Side-chain substitutions in a minibinder against a Pseudomonas KfrA domain-containing protein

The target is a KfrA N-terminal DNA-binding domain-containing protein from Pseudomonas, represented by a sequence that may cover only one domain: MNNTVLERIFNVATELYMTNGKKSYPTVHQVRAIAKTDMNTTSEAMRQWRKEMDAEKSDQSNGSETFQKAISEATATLWSIAEHAAGENLRKAQKAWNTEKSELGEKTQTLINENEQLRYDLDLAKKINLDQAGELLDEMTYRKIAETALEEEKQKNQKLTELLNLQK

The site is largely helical and combines acidic side chains with an extended run of nonpolar ones. The starting design, a 79-residue minibinder, lays two helices against it and has this sequence: GPRPGETREEYFERRYRESLIKILRKLIKKLDVEEEEKVEEQRRASGDGSEEGQRKIRRLRRYFQLFKFWLRKFIKALQ

In silico complex, binder last:
């Protein structure tokens, strides 16, 4: 059997076994479907794989358990290092974001203050314009009343002057 | 940058997960290299073609496969 083909079948079988939680050995059919190997070759390879897996179970109490414990501890250590590195990257990003937020907040507050001042100035100008328009209207009305009254007095005066001249 | 509707905390949590996945993928690539180096070492030590040497090589590959399997499983859980 070609060693390359054997290794491919072993990799598939081991992957299926671990994926199943080591409940049962994968079937020849399951392995053949993934490895894309013929039935005879797959069957022979799976017999060898099961034999080697059975032999390793027998050896678990010797040195294999110690090696698997070392792998587990190494994995935990690498995980801890990865967590630390990711945490440092996160803290840097949070600091940068907090600085940007603070700067944006300051700009936003300045714009709000300017907007409020402009609104106040505009409202004040509008009120002054309305008051002045009202005062102008009042003055125009008063002037018209006064002009009418003056014209009436002129007419009375003219009429009296005419009456006095007839006494001549 | 943040996705639409993503809170600040959600964004930083996603950034943390993405960074961790990237580091774990680099570790898997380094294990690929280490695996081939250890297999070559074993091949030289036991000589080409011996059945015992070939069995030891297959055992080495299974242990590296187990290690990488756990790392890949963790990456999947982070996604």

Initially, binder helix 1 follows the target from Leu78 to Trp97, while helix 2 meets target residues between Leu6 and Trp79, including several glutamates. All structures and binding changes described here are computational predictions, not experimental observations. Each variant is compared with the reference, the best design up to that point.

(1) Leu20Met replaces a helix 1 leucine that rests against target Trp79, Ala82 and Ala86. The predicted affinity is on a par with that of the starting design, which remains the reference. Methionine touches the same residues, suggesting that either nonpolar side chain suits this patch.

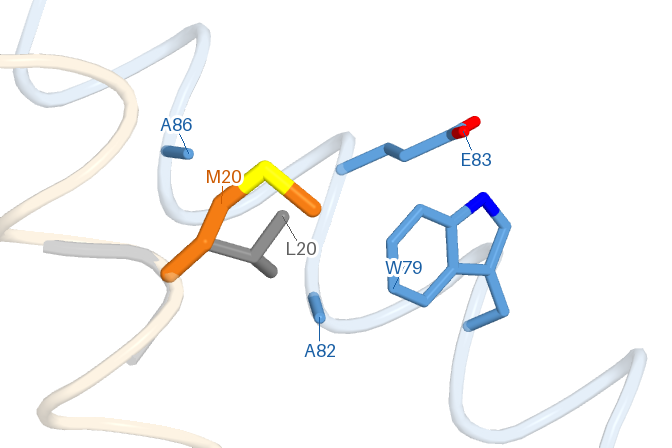
Leu20Met, with the old side chain in gray, the new one in orange, and target Trp79, Ala82, Glu83 and Ala86 in blue. These views use one predicted model apiece and draw its polar contacts as dashes; the description keeps to bonds found in a majority of the models.

(2) Phe69Trp enlarges a helix 2 aromatic residue in contact with target Met18 and Thr19. Following the substitution, modelled binding is essentially unaltered, and Phe69 stays. Tryptophan keeps only the Met18 contact. Elsewhere, binder Ser19 gains a hydrogen bond to target Asn89 while binder Gln65 loses one to target Glu15, changes that may offset each other.

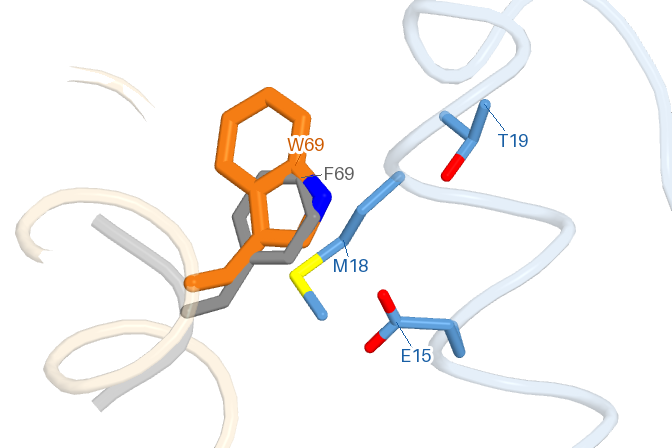
Phe69Trp beside target Glu15, Met18 and Thr19.

(3) Arg62Val removes a helix 2 arginine that forms salt bridges with target Glu52 and Glu56 and lies against Met53. With valine in place, the binder is expected to hold the target more loosely, so Arg62 is retained. The variant cannot be placed reliably, leaving its contacts unknown. A short, neutral side chain cannot pair with the glutamates, which probably accounts for the loss.

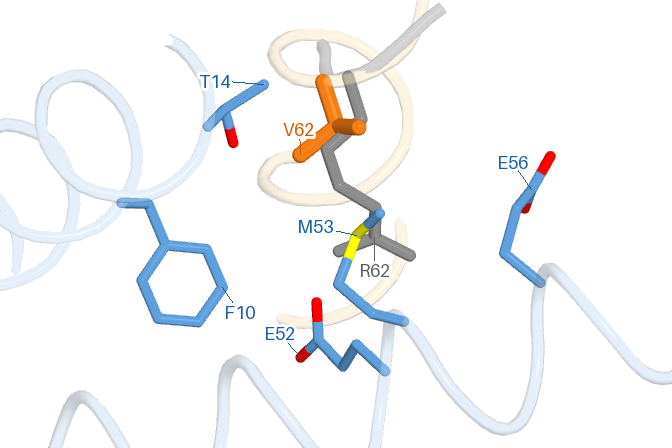
Arg62Val with target Phe10, Thr14, Glu52, Met53 and Glu56.

(4) Tyr16Leu exchanges a helix 1 ring that covers target Ala86, Gly87 and Leu90 for a smaller aliphatic group. The variant shows about the same computed affinity and is not carried forward. Leucine reaches only Ala86, so the wider coverage of tyrosine appears to add little.

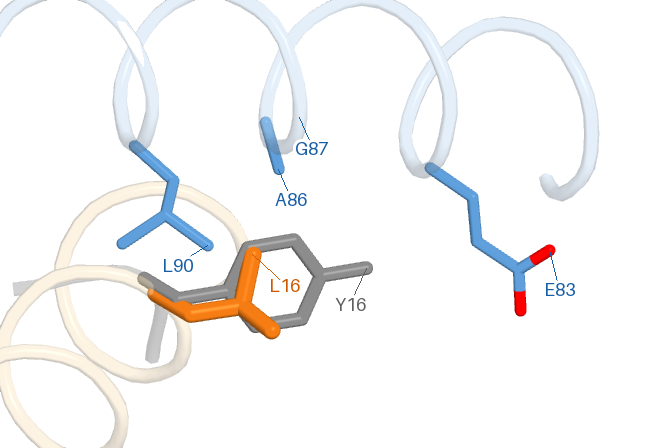
Tyr16Leu near target Glu83, Ala86, Gly87 and Leu90.

(5) Leu66Glu introduces a negative charge on helix 2, where leucine touches target Met18. Following this change, predicted binding is enhanced, and the variant becomes the reference. Glutamate preserves the Met18 contact and adds a salt bridge to Lys22 in a target loop. Binder Tyr63 gains packing and a hydrogen bond with target Glu56, and binder Trp70 meets Met18, although binder Arg62 loses its bridge to target Glu52. The benefit plausibly comes from a side chain whose methylene groups still pack while its tip pairs with a nearby charge.

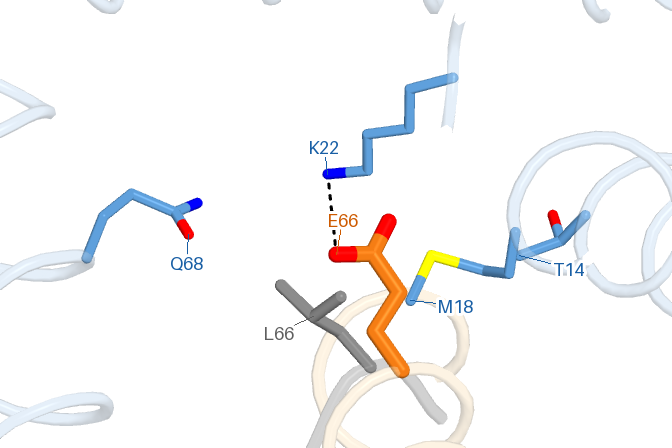
Leu66Glu among target Thr14, Met18, Lys22 and Gln68.

(6) Arg58Glu reverses the charge of a helix 2 residue that contacts target Leu6 and Phe10 and forms a salt bridge with Glu52. Once this substitution is made, the binder is predicted to bind more weakly, and the reference keeps Arg58. No dependable bound arrangement emerges. The likely cause is that attraction to Glu52 gives way to repulsion from an acidic surface.

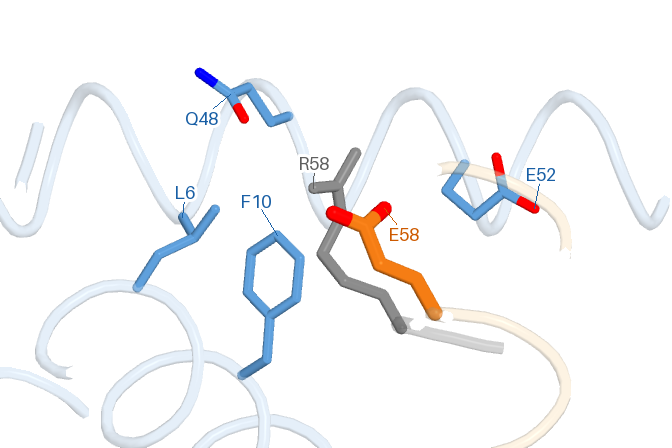
Arg58Glu with target Leu6, Phe10, Gln48 and Glu52.

(7) Phe67Ala strips the ring from a helix 2 residue that, in the current reference, leans on target Thr75. Predicted affinity remains level, and the reference stands. Alanine only grazes target Ile71 and Thr75, while binder Tyr16 picks up contact with target Leu90. The ring seems to bring little net benefit here.

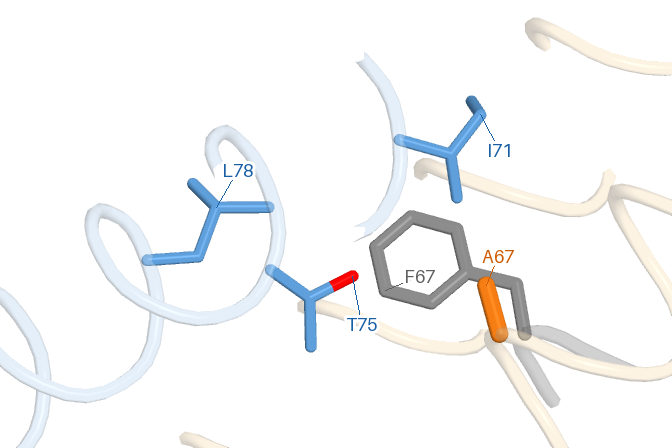
Phe67Ala beside target Ile71, Thr75 and Leu78.

(8) Glu9Asp shortens an acidic helix 1 residue that has no persistent contact with the target. After the substitution, computed binding is much the same, and Glu9 remains. Aspartate likewise makes no lasting contact, and packing against target Thr75 passes from binder Phe67 to binder Phe74. Parity is consistent with a conservative change outside the contact surface.

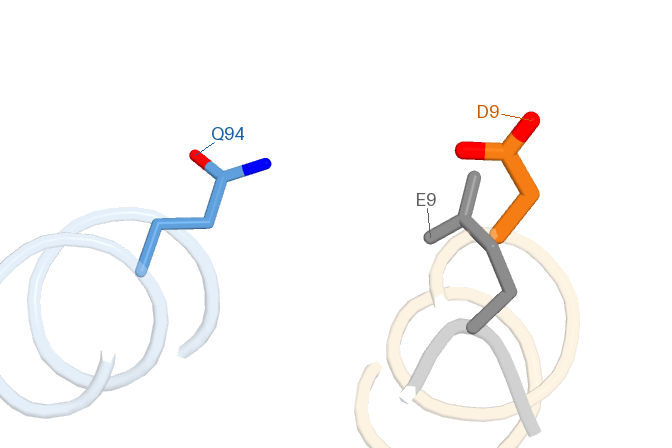
Glu9Asp shown with target Gln94.

(9) Phe74Lys places a flexible, positively charged side chain on helix 2, where phenylalanine meets target Trp79. With lysine present, the binder is expected to bind more tightly, and this variant is the new reference. Lysine still lies against Trp79. Binder Gln65 gains contact with target Met18, binder Trp70 shifts from Met18 to target Thr75, and binder Leu24 loses touch with Trp79. Lysine can lay its aliphatic stem along an indole ring while its charge stays solvated, which may help, but the contacts do not establish the cause.

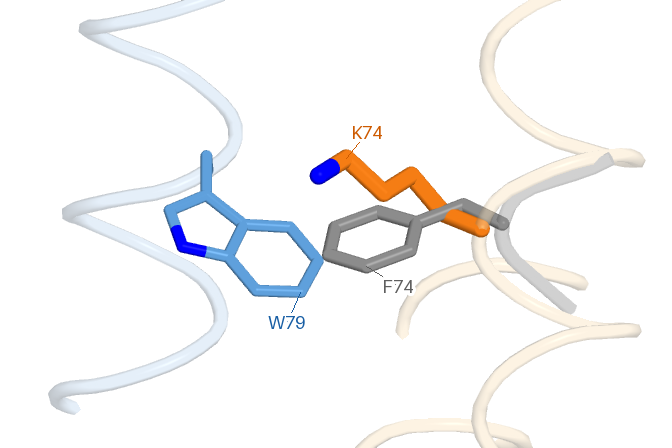
Phe74Lys next to target Trp79.

(10) Phe67Trp enlarges the binder ring that now contacts target Thr75 and Leu78. The result is near parity in predicted affinity, so the substitution is set aside. Tryptophan touches target Ala74 and Leu78, while binder Leu24 and Phe69 regain target Trp79 and Thr19, respectively. The extra bulk apparently redistributes packing without improving it.

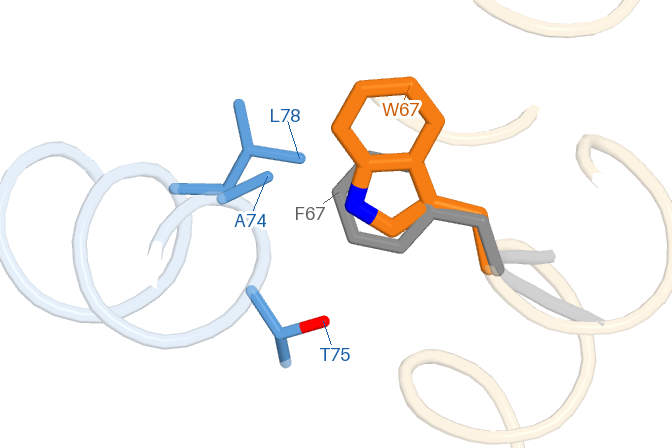
Phe67Trp with target Ala74, Thr75 and Leu78.

(11) Trp70Asn substitutes a small amide for a bulky helix 2 residue resting on target Thr75. Following the exchange, modelled binding is strengthened, and Asn70 enters the reference. Asparagine maintains the contact and adds a hydrogen bond to Thr75. Binder Leu24 gains target Trp79 and Ala82, and binder Arg62 recovers its bridge to target Glu52, whereas binder Phe67 leaves target Leu78. A compact polar partner probably suits the threonine better, though the accompanying adjustments may contribute.

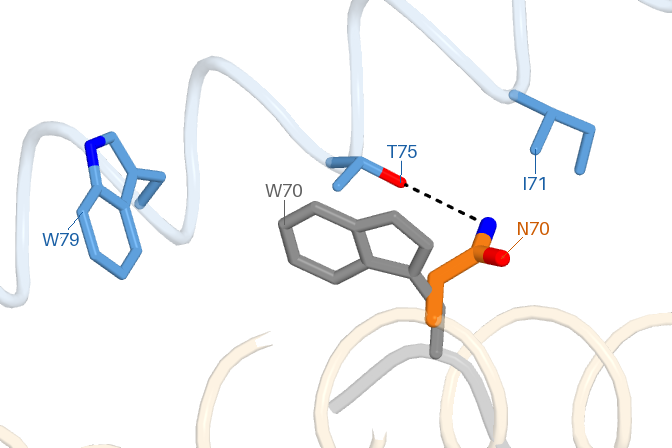
Trp70Asn near target Ile71, Thr75 and Trp79.

(12) Phe67Val puts a short, branched side chain where the binder's phenylalanine now touches target Ile71 and Ala74. Once valine is introduced, the binder holds the target more tightly in the prediction, and the variant takes over as reference. Valine contacts only Ile71. Binder Leu31 reaches target Leu78, and binder Arg59 forms a salt bridge with target Glu56 and a hydrogen bond to the backbone of target Asn62, while binder Arg62 again loses target Glu52. Valine may let the helices settle while offering more packing than alanine. However, alanine and tryptophan are tested in earlier references, so size alone need not explain the difference.

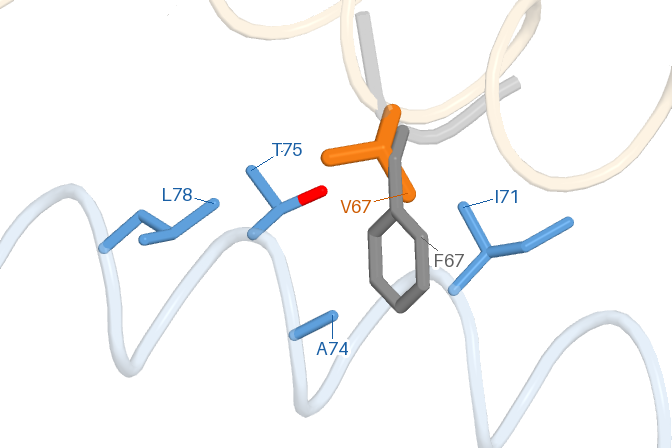
Phe67Val among target Ile71, Ala74, Thr75 and Leu78.

(13) Arg8Met removes the charge from a helix 1 residue lying against target Trp97. The variant has comparable predicted affinity, and Arg8 is kept. Methionine makes the same contact, which suggests that a long side chain can serve here without a charge.

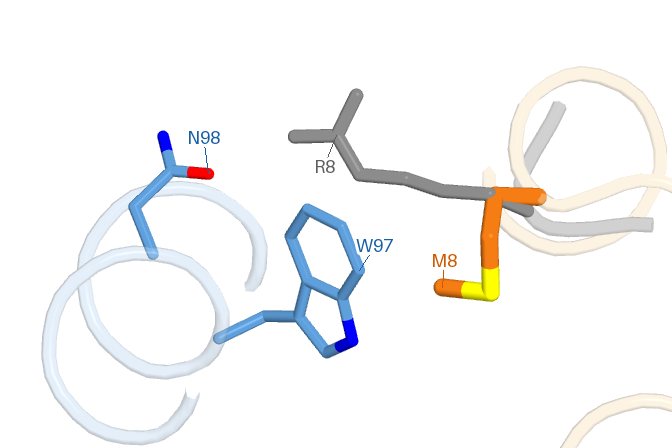
Arg8Met beside target Trp97 and Asn98.

(14) Phe12Ser puts a small polar residue in place of a helix 1 ring spanning target Leu90, Ala93, Gln94 and Trp97. Following this substitution, computed binding is little changed, and the reference stands. Serine retains only Leu90, while binder Arg15 comes into contact with Ala93. That may compensate in part, but the contacts do not fully explain why so much packing is dispensable.

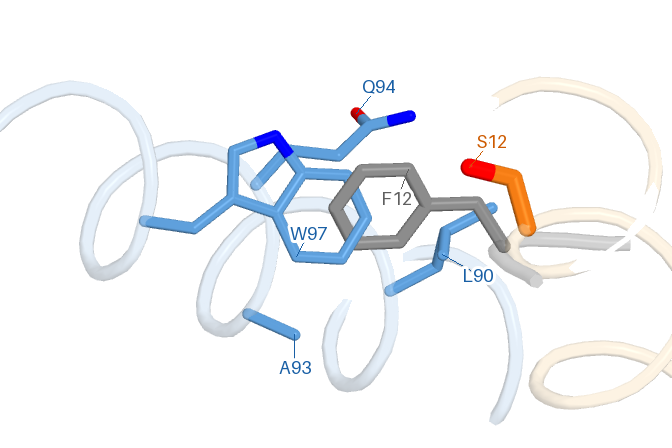
Phe12Ser with target Leu90, Ala93, Gln94 and Trp97.

(15) Arg8Lys preserves the positive charge of the binder residue beside target Trp97 but alters its end group. With lysine installed, the binder is expected to bind about as before, so arginine stays. Lysine also rests on Trp97, and together with methionine it points to a position tolerant of different long, flexible side chains.

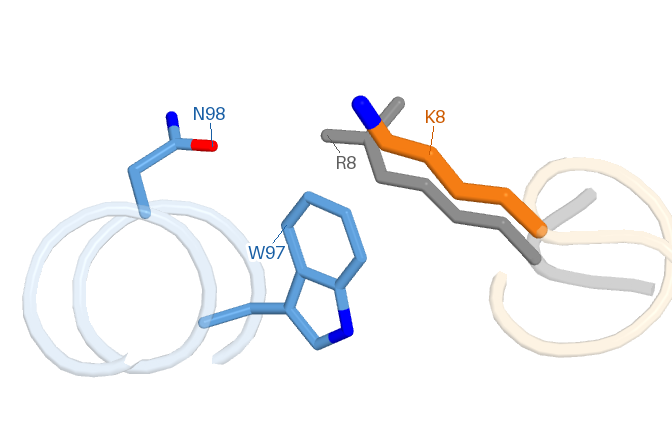
Arg8Lys beside target Trp97 and Asn98.

(16) Ser19Tyr enlarges a helix 1 residue that touches target Ala86 and hydrogen bonds to Asn89. Modelled affinity is roughly equal, and the variant is not adopted. Tyrosine lies across target Ala86, Asn89 and Leu90 without the hydrogen bond, so broader packing may balance the lost polar interaction.

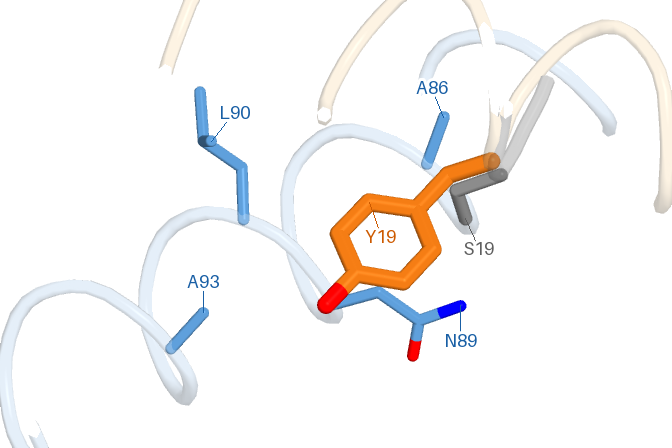
Ser19Tyr near target Ala86, Asn89, Leu90 and Ala93.

(17) Ile23Thr brings a smaller, more polar residue to helix 1, where isoleucine covers target Ala82, Ala85 and Ala86. After the change, predicted binding is effectively unaltered, and Ile23 is retained. Threonine keeps only Ala82, while binder Arg15 meets target Ala93 and binder Leu78 meets target Trp79. These additions may make up for the reduced local packing.

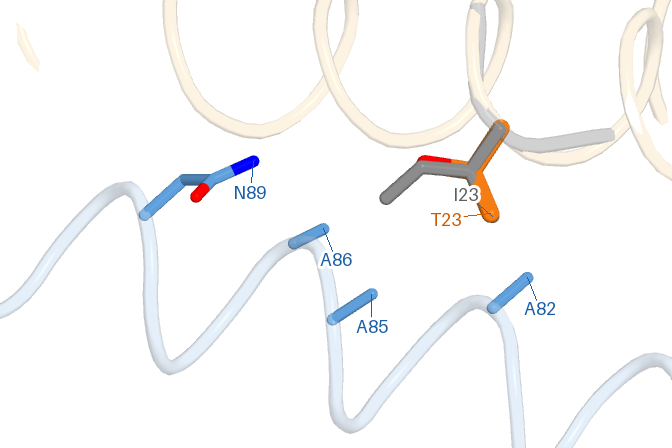
Ile23Thr with target Ala82, Ala85, Ala86 and Asn89.

The best design overall is variant 12, which combines Leu66Glu, Phe67Val, Trp70Asn and Phe74Lys, all on helix 2. Its predicted binding is far better than that of the starting design, and its interface is modelled with confidence. Its sequence is: GPRPGETREEYFERRYRESLIKILRKLIKKLDVEEEEKVEEQRRASGDGSEEGQRKIRRLRRYFQEVKFNLRKKIKALQ

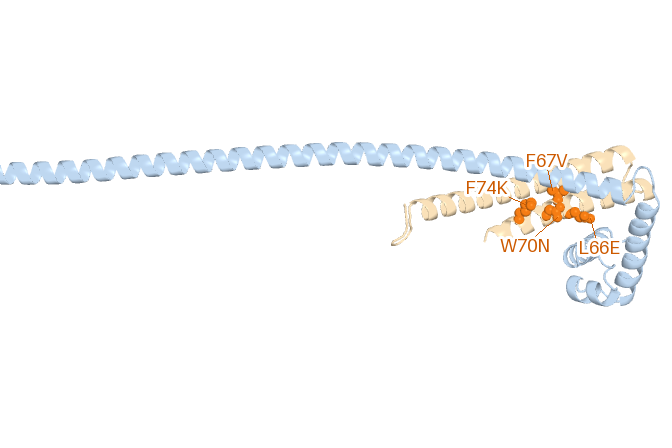
The whole final complex, with the target in pale blue, the binder in pale orange, and side chains that differ from the start as orange spheres.

Taken together, the predictions favor a binder that lays a largely nonpolar helix 1 along the target from Leu78 to Trp97. Binder positions 8, 12, 16, 19, 20 and 23 line this surface, and each tolerates the single substitutions examined, although several such changes together might not be tolerated.

Helix 2 is more discriminating. There the predictions favor arginine at binder positions 58 and 62, facing target Glu52 and Glu56, and glutamate at position 66, within reach of target Lys22. They also favor a compact valine at position 67 against target Ile71, a hydrogen-bonding asparagine at 70 against target Thr75, and lysine at 74 along target Trp79. They argue against removing or reversing the positive charges opposite the acidic patch, and against bulky aromatic residues at positions 67, 70 and 74, where these smaller or more polar side chains are predicted to give tighter binding.